Side-chain recognition between an antibody Fv and a UPF0291 protein

The target is UPF0291 protein B5F36_10735 from Eubacteriales.

Target sequence: MTEEKIRRISQLAQKSRTAAGLTEEEKAEQAALRREYIDAMKQSLKAQLDNTVVIDPDGKPRRLHPRS

Starting Fv, with its heavy chain (HC) and light chain (LC) each numbered sequentially: VH: EVQLVQSGAEVKKPGSSVKVSCKASGGSFFILMHSWVRQAPGQGLEWMGVIFLIAERTDYAQKFQGRVTITADESTSTAYMELSSLRSEDTAVYYCARPASHGSPIILAYWGQGTLVTVSS VL: NFMLTQPHSVSESPGKTVTISCTRSSGSITSDFVQWYQQRPGSAPTTVIYRNRNRSSGVPDRFSGSIDSSSNSASLTISGLKTEDEADYYCQSFDIDTNRYVFGGGTKLTVL

Predicted complex (target, then binder):
Amino acid sequence: MTEEKIRRISQLAQKSRTAAGLTEEEKAEQAALRREYIDAMKQSLKAQLDNTVVIDPDGKPRRLHPRS
Amino acid sequence: EVQLVQSGAEVKKPGSSVKVSCKASGGSFFILMHSWVRQAPGQGLEWMGVIFLIAERTDYAQKFQGRVTITADESTSTAYMELSSLRSEDTAVYYCARPASHGSPIILAYWGQGTLVTVSS
Amino acid sequence: NFMLTQPHSVSESPGKTVTISCTRSSGSITSDFVQWYQQRPGSAPTTVIYRNRNRSSGVPDRFSGSIDSSSNSASLTISGLKTEDEADYYCQSFDIDTNRYVFGGGTKLTVL
């Protein structure tokens, strides 16, 4: 999730609280960016899991998940 | 420096509601998520729910679904947890907690001081 | 939905090693990261281990975390036990699919 998109989410949130509110296009943009934020967070966690090394009881390092 | 400061202790009667506040300072309130965790006397930690403020999404533990409402006021950097239909078993310390960054929700890095809620007749 | 099960209590003598288990009831222990929290009486929890085995800043290297896929469990191991280690310890996972935090029941560590 880019810093620019995070700023845009903040701008839309601020605008939604004004008397004018959001246009239908801005509501659609807001919904898409919010979904993208959650998806990016989850993808980042999955990537971290995929690159994780654990130490077995014998002291030997191994990957938590195989690389694809 | 991130700090989470919670509202003071409360004494409630069964059947009433309580609303605990958690004011955040330092860091960006809007981007981060806020969780609520309670602990009854002598018992373990029990997660109640989370608000993802940037996504306007809440997720509640099944046990509290229908009784808990988690909200936030971005203008005051304050999260709230409201628990309704209180029973004596809801007597607990209520904590707010949050991660260090928006990209790492798995760790509750910052905890408020806790708010004791006592439910007694 | 899964649960994390911990022993209610463990005890050991100063200088010895203790292991606190955290067993996942359904799905794989490897599907989500495991964190460990330390809680002393009257205080909020603090993180000691995150992402299965990483120590938080200031946590001594005698604290370690591990994963055992065959028993579907995580473990917190504390070597060279000190009386200051006496506390409650909680494991925790974040269920990525449902956005839920799952805590173990907690383990009271007594250092005799």

All structures and binding effects described here are predicted by computation, and none has been measured in a laboratory.

In the first trial, variant LC R53S is predicted to bind about as well as the starting design. LC Arg53, in CDR-L2, hydrogen-bonds to the backbone of Val53 in a target strand, whereas the much shorter serine makes no lasting contact. That bond therefore appears to contribute little. The starting design remains the running best.

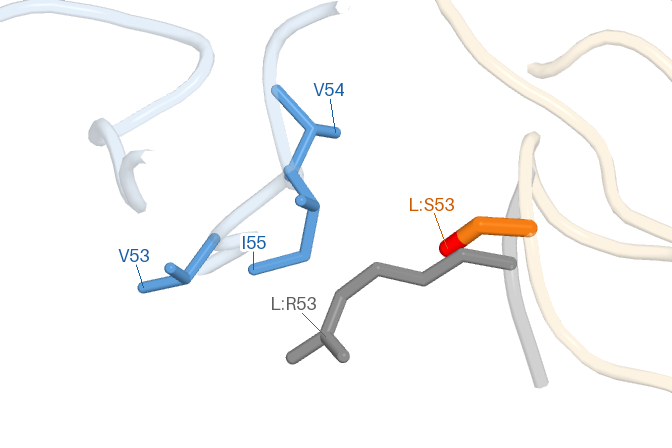
LC R53S beside target Val53, Val54 and Ile55, with the old side chain in gray, the new one in orange and target residues in blue. Only one of the repeated predictions is pictured each time, with dashes for its possible hydrogen bonds; the text counts only contacts that most of the models share.

The binder is next altered by LC R53I, and its predicted grip stays much as it was. Isoleucine trades the hydrogen bond for nonpolar contact with target Val54. In the framework, LC Ile67 gains contact with target Leu64, while LC Ser69 loses its hydrogen bond to target Arg62. These shifts may offset one another, and the change is not kept.

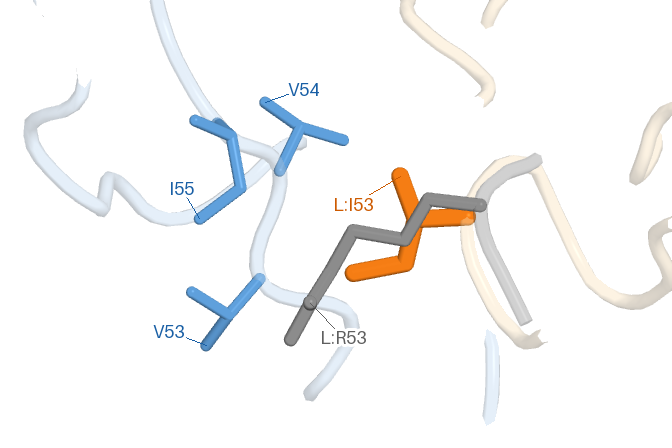
LC R53I with target Val53, Val54 and Ile55.

For LC R53Y, the computed reading is probably no real difference in affinity. Tyrosine lies against target Thr52, Val54 and Ile55 and hydrogen-bonds to the Ile55 backbone, while HC Ala55 picks up contact with target Arg34. A broader footprint thus brings no evident benefit, and arginine stays.

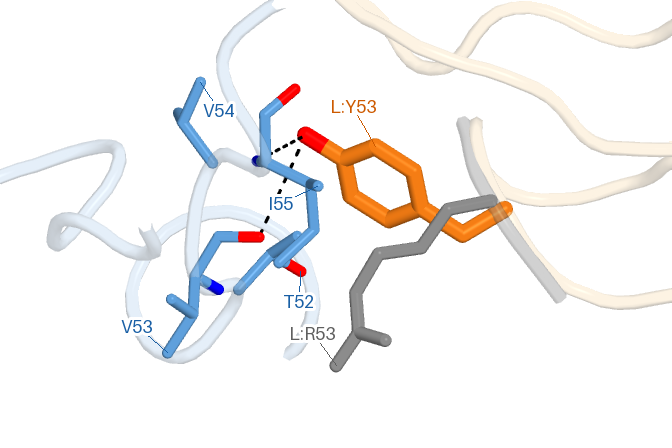
LC R53Y along target residues Thr52 to Ile55.

Modelling HC A55Y suggests poorer binding to the target. HC Ala55, in CDR-H2, rests against Ile38 on a target helix. The variant cannot be placed reliably, so its contacts are unknown, but a phenol ring may be too bulky for a site that accommodates a methyl group. Alanine is retained.

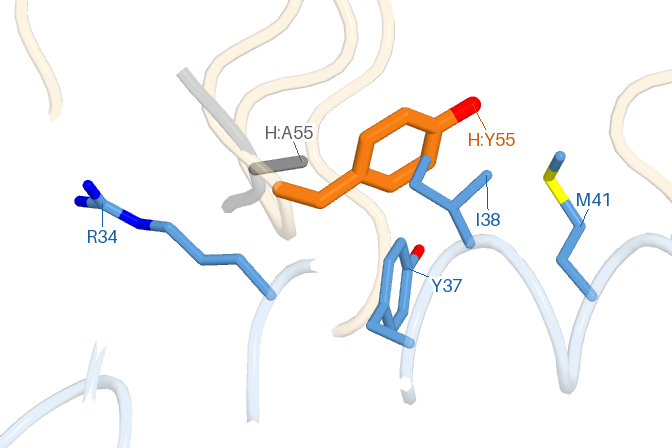
HC A55Y, laid onto the earlier design's pose, with target Arg34, Tyr37, Ile38 and Met41.

Variant HC I54N/LC T30W is predicted to be a compromised binder. HC Ile54, in CDR-H2, touches target Ile9 and Tyr37 and makes a backbone hydrogen bond to Arg34. LC Thr30, in CDR-L1, meets target Leu64 and makes a backbone hydrogen bond to His65. No dependable complex emerges for the variant, which is dropped. Asparagine could weaken a nonpolar contact and tryptophan could crowd its site, but their effects cannot be separated.

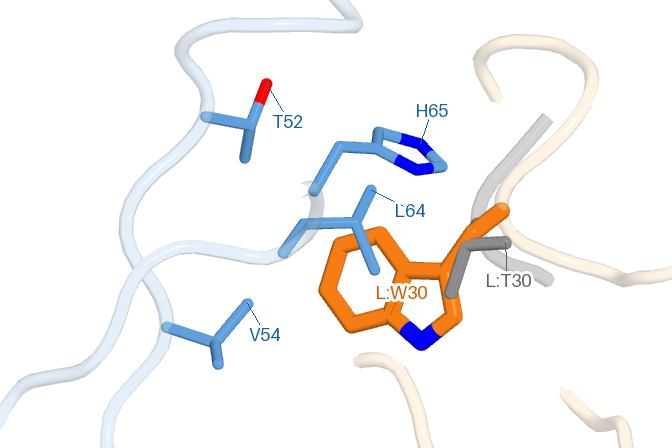
LC T30W with target Thr52, Val54, Leu64 and His65.

The change LC R53H leaves the modelled grip about as it was and is not adopted. Histidine gives up the hydrogen bond to target Val53 and only grazes Thr52. Since serine, isoleucine, tyrosine and histidine all fare much like arginine, this position seems permissive in both size and polarity.

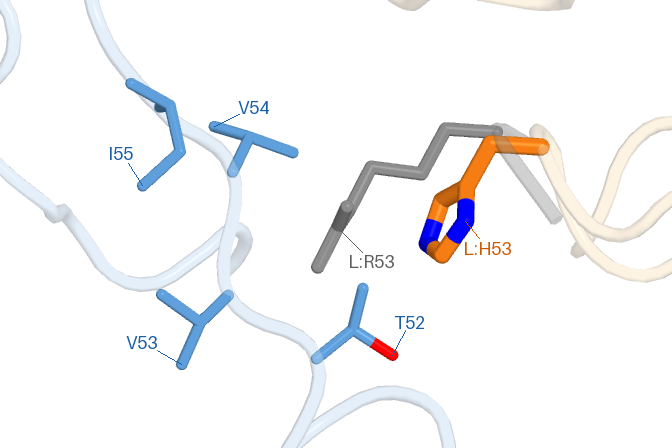
LC R53H beside target residues Thr52 to Ile55.

The prediction for LC F33Y/LC R53K is a probable loss in affinity. LC Phe33, in CDR-L1, sits against target Gln48, Leu49 and Thr52, and LC Arg53 bonds to the target backbone, but the placement of their replacements is uncertain. Given the tolerance at LC position 53, suspicion falls on tyrosine's hydroxyl, which is costly to bury without a partner. The paired trial cannot prove this, and neither change is kept.

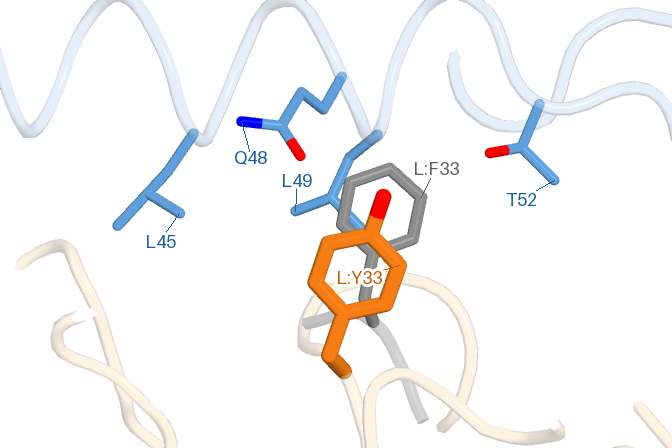
LC F33Y with target Leu45, Gln48, Leu49 and Thr52.

Calculations on HC H102T/LC F33M suggest poorer binding. HC His102, in CDR-H3, only brushes target Ile6, whereas LC Phe33 is well engaged with target Gln48, Leu49 and Thr52. The variant has no well-defined bound arrangement. Exchanging a flat, rigid ring for flexible methionine is a plausible cause, although the threonine may also matter. Both changes are set aside.

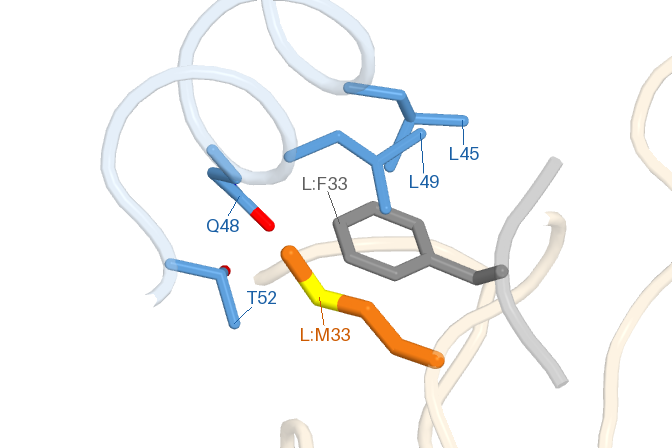
LC F33M with target Leu45, Gln48, Leu49 and Thr52.

Variant HC F52V/LC T30S behaves in the model as a weaker binder. HC Phe52, in CDR-H2, covers target Ile38 and Met41, and LC Thr30 contacts target Leu64. Both replacements remove nonpolar surface, which could leave these patches poorly covered, but there is no trustworthy structure of the variant to confirm it. The starting design is still the running best.

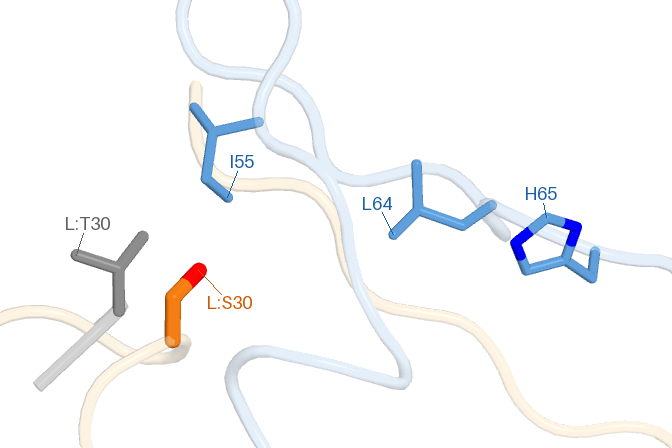
LC T30S with target Ile55, Leu64 and His65.

The binder is then altered by HC E56D, and its predicted grip tightens. Glutamate and aspartate at this CDR-H2 position both lie against target Arg34 and form a salt bridge with it. Elsewhere, LC Ile67 gains contact with target Leu64. The contacts do not clearly explain the gain, though a side chain shorter by one methylene may sacrifice less freedom in forming the same ion pair. This variant becomes the running best.

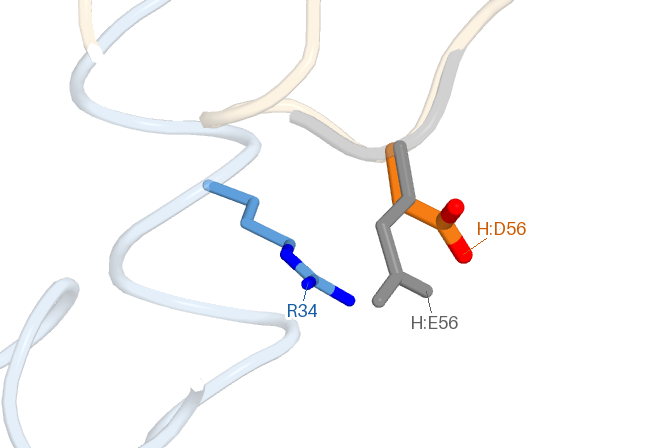
HC E56D beside target Arg34.

For HC I54Y, the computed verdict is probably a large loss in affinity. HC Ile54 fits against target Ile9 and Tyr37, bridging two helical segments, and has a backbone hydrogen bond to Arg34. With tyrosine, no credible binding geometry is found. Its long, rigid ring may be unable to fit where the compact, branched side chain does. Isoleucine stays.

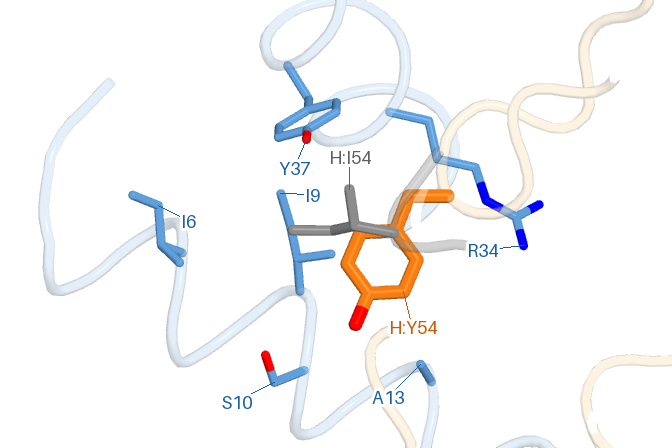
HC I54Y among target Ile6, Ile9, Ser10, Ala13, Arg34 and Tyr37.

Modelling LC N99M suggests better binding to the target. LC Asn99, in CDR-L3, scarcely reaches target Lys42, but methionine lies across Ile38, Met41 and Lys42. A flexible, nonpolar side chain plausibly suits this largely hydrophobic stretch of helix. Nearby, LC Asp97 gains a backbone hydrogen bond to target Lys42 and a salt bridge with Lys46. The change joins HC E56D in the running best.

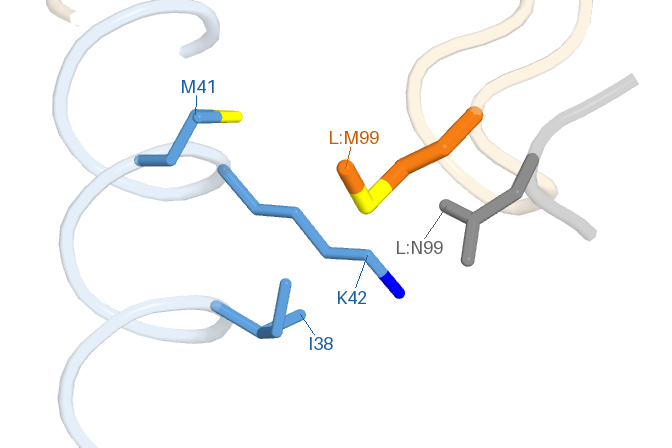
LC N99M with target Ile38, Met41 and Lys42.

Variant HC A55D is expected to be a poorer binder. Alanine's contact with target Ile38 gives way to aspartate's contact with Arg34, without a salt bridge. HC Asp56 no longer rests against that arginine, HC Phe30 loses target Ala13, and HC Ile31 loses its backbone hydrogen bond to target Tyr37. Together with the tyrosine result, this suggests that larger side chains here disturb the seating of the loop, so alanine remains.

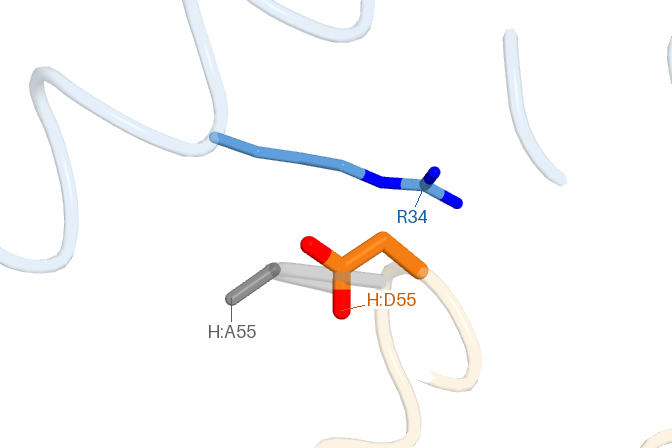
HC A55D beside target Arg34, with the old binder laid onto the new pose.

With HC H102R/HC I106T, both in CDR-H3, the modelled grip tightens. In the running best, HC His102 now hydrogen-bonds to target Tyr37. Arginine instead forms a salt bridge with target Glu3 and lies against Ile6, while threonine preserves isoleucine's contact with target Leu45. HC Met33 gains contact with target Met41, and HC Gly103 gains a backbone hydrogen bond to target Gln48. In exchange, HC Phe52 and LC Met99 leave target Ile38, and LC Asp97 loses its salt bridge. Arginine's reach and charge offer an attractive explanation, but neither change is tested alone. Both are carried forward.

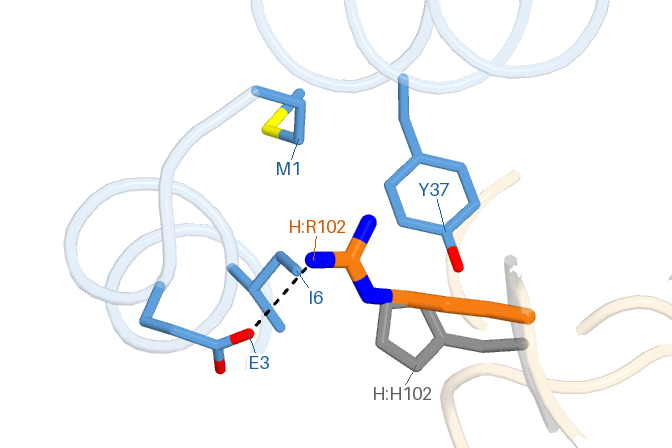
HC H102R with target Met1, Glu3, Ile6 and Tyr37.

The computed reading of HC F30M/LC T30F is probably a loss in affinity. HC Phe30, in CDR-H1, spans target Ile9, Ser10 and Ala13, of which methionine keeps only Ser10. LC Phe30 retains threonine's contact with target Leu64 but lacks the backbone hydrogen bond to His65. Contacts with target Ile38 return, while HC Met33 leaves target Met41 and CDR-L2 loses packing against target Val53 and Val54. Either change could be responsible, and neither is kept.

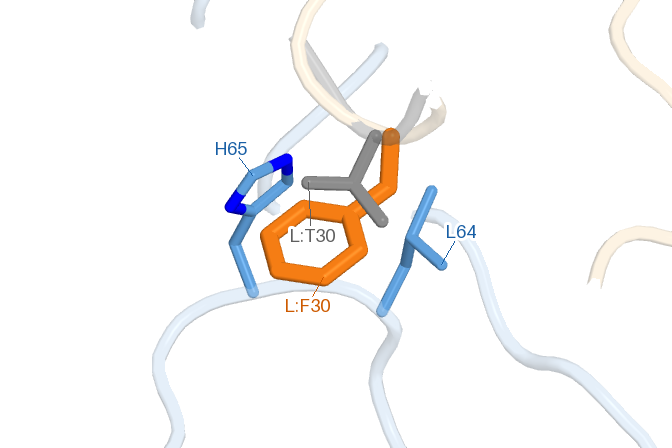
LC T30F with target Leu64 and His65.

Calculations on HC I54M suggest poorer binding. Methionine preserves the contacts with target Ile9 and Tyr37 and the backbone hydrogen bond to Arg34, so the local contacts do not explain the loss. Farther away, HC Ile31 loses its hydrogen bond to target Tyr37, and HC Met33 and HC Phe52 leave target Met41, although contacts with target Ile38 and the salt bridge to Lys46 return. Isoleucine's branched shape may seat the surrounding loops better, and it is retained.

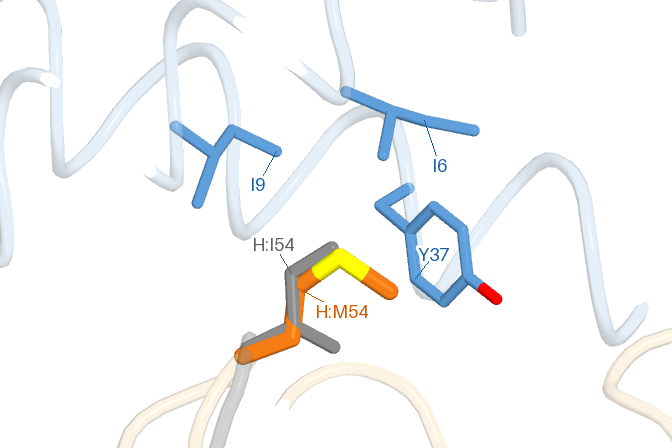
HC I54M with target Ile6, Ile9 and Tyr37.

The best design overall carries HC E56D/HC H102R/HC I106T/LC N99M. It is predicted to bind far better than the start, and its interface is modelled with confidence.

Final sequence: VH: EVQLVQSGAEVKKPGSSVKVSCKASGGSFFILMHSWVRQAPGQGLEWMGVIFLIADRTDYAQKFQGRVTITADESTSTAYMELSSLRSEDTAVYYCARPASRGSPTILAYWGQGTLVTVSS VL: NFMLTQPHSVSESPGKTVTISCTRSSGSITSDFVQWYQQRPGSAPTTVIYRNRNRSSGVPDRFSGSIDSSSNSASLTISGLKTEDEADYYCQSFDIDTMRYVFGGGTKLTVL

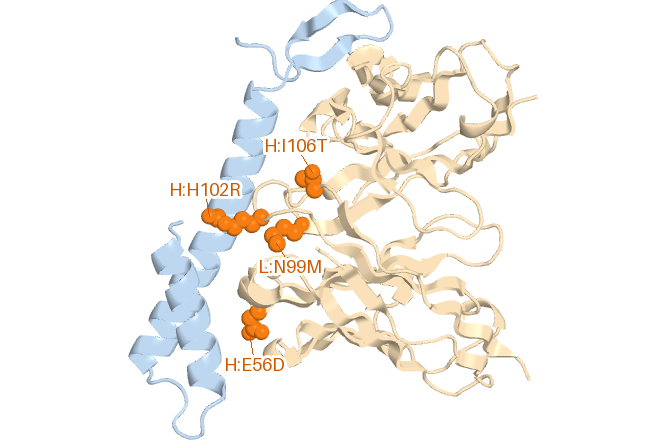
The whole final complex, with the target in pale blue, the binder in pale orange and side chains that differ from the start as orange spheres.

Against this target, the predictions favor closely fitted, mostly nonpolar cover for the helices. HC Phe30 and HC Ile54 serve the region around target Ile9, while HC Phe52, HC Met33 and a methionine at LC position 99 gather around target Met41. HC Pro105, HC Thr106, LC Phe94 and LC Ile96 surround target Leu45, and LC Phe33 extends the cover to target Leu49 and Thr52. Complementary charges complete the favored arrangement, with aspartate at HC position 56 for target Arg34, HC Glu74 for target Arg17, and arginine at HC position 102, tested only alongside HC Thr106, for target Glu3.

The predictions also favor keeping a small alanine at HC position 55 and a branched isoleucine at HC position 54, where methionine falls short and tyrosine is especially costly. Replacing HC Phe30, HC Phe52, LC Phe33 or LC Thr30 looks risky, although that evidence comes only from paired changes. LC position 53 accepts varied side chains, and adding contacts there brings no predicted gain.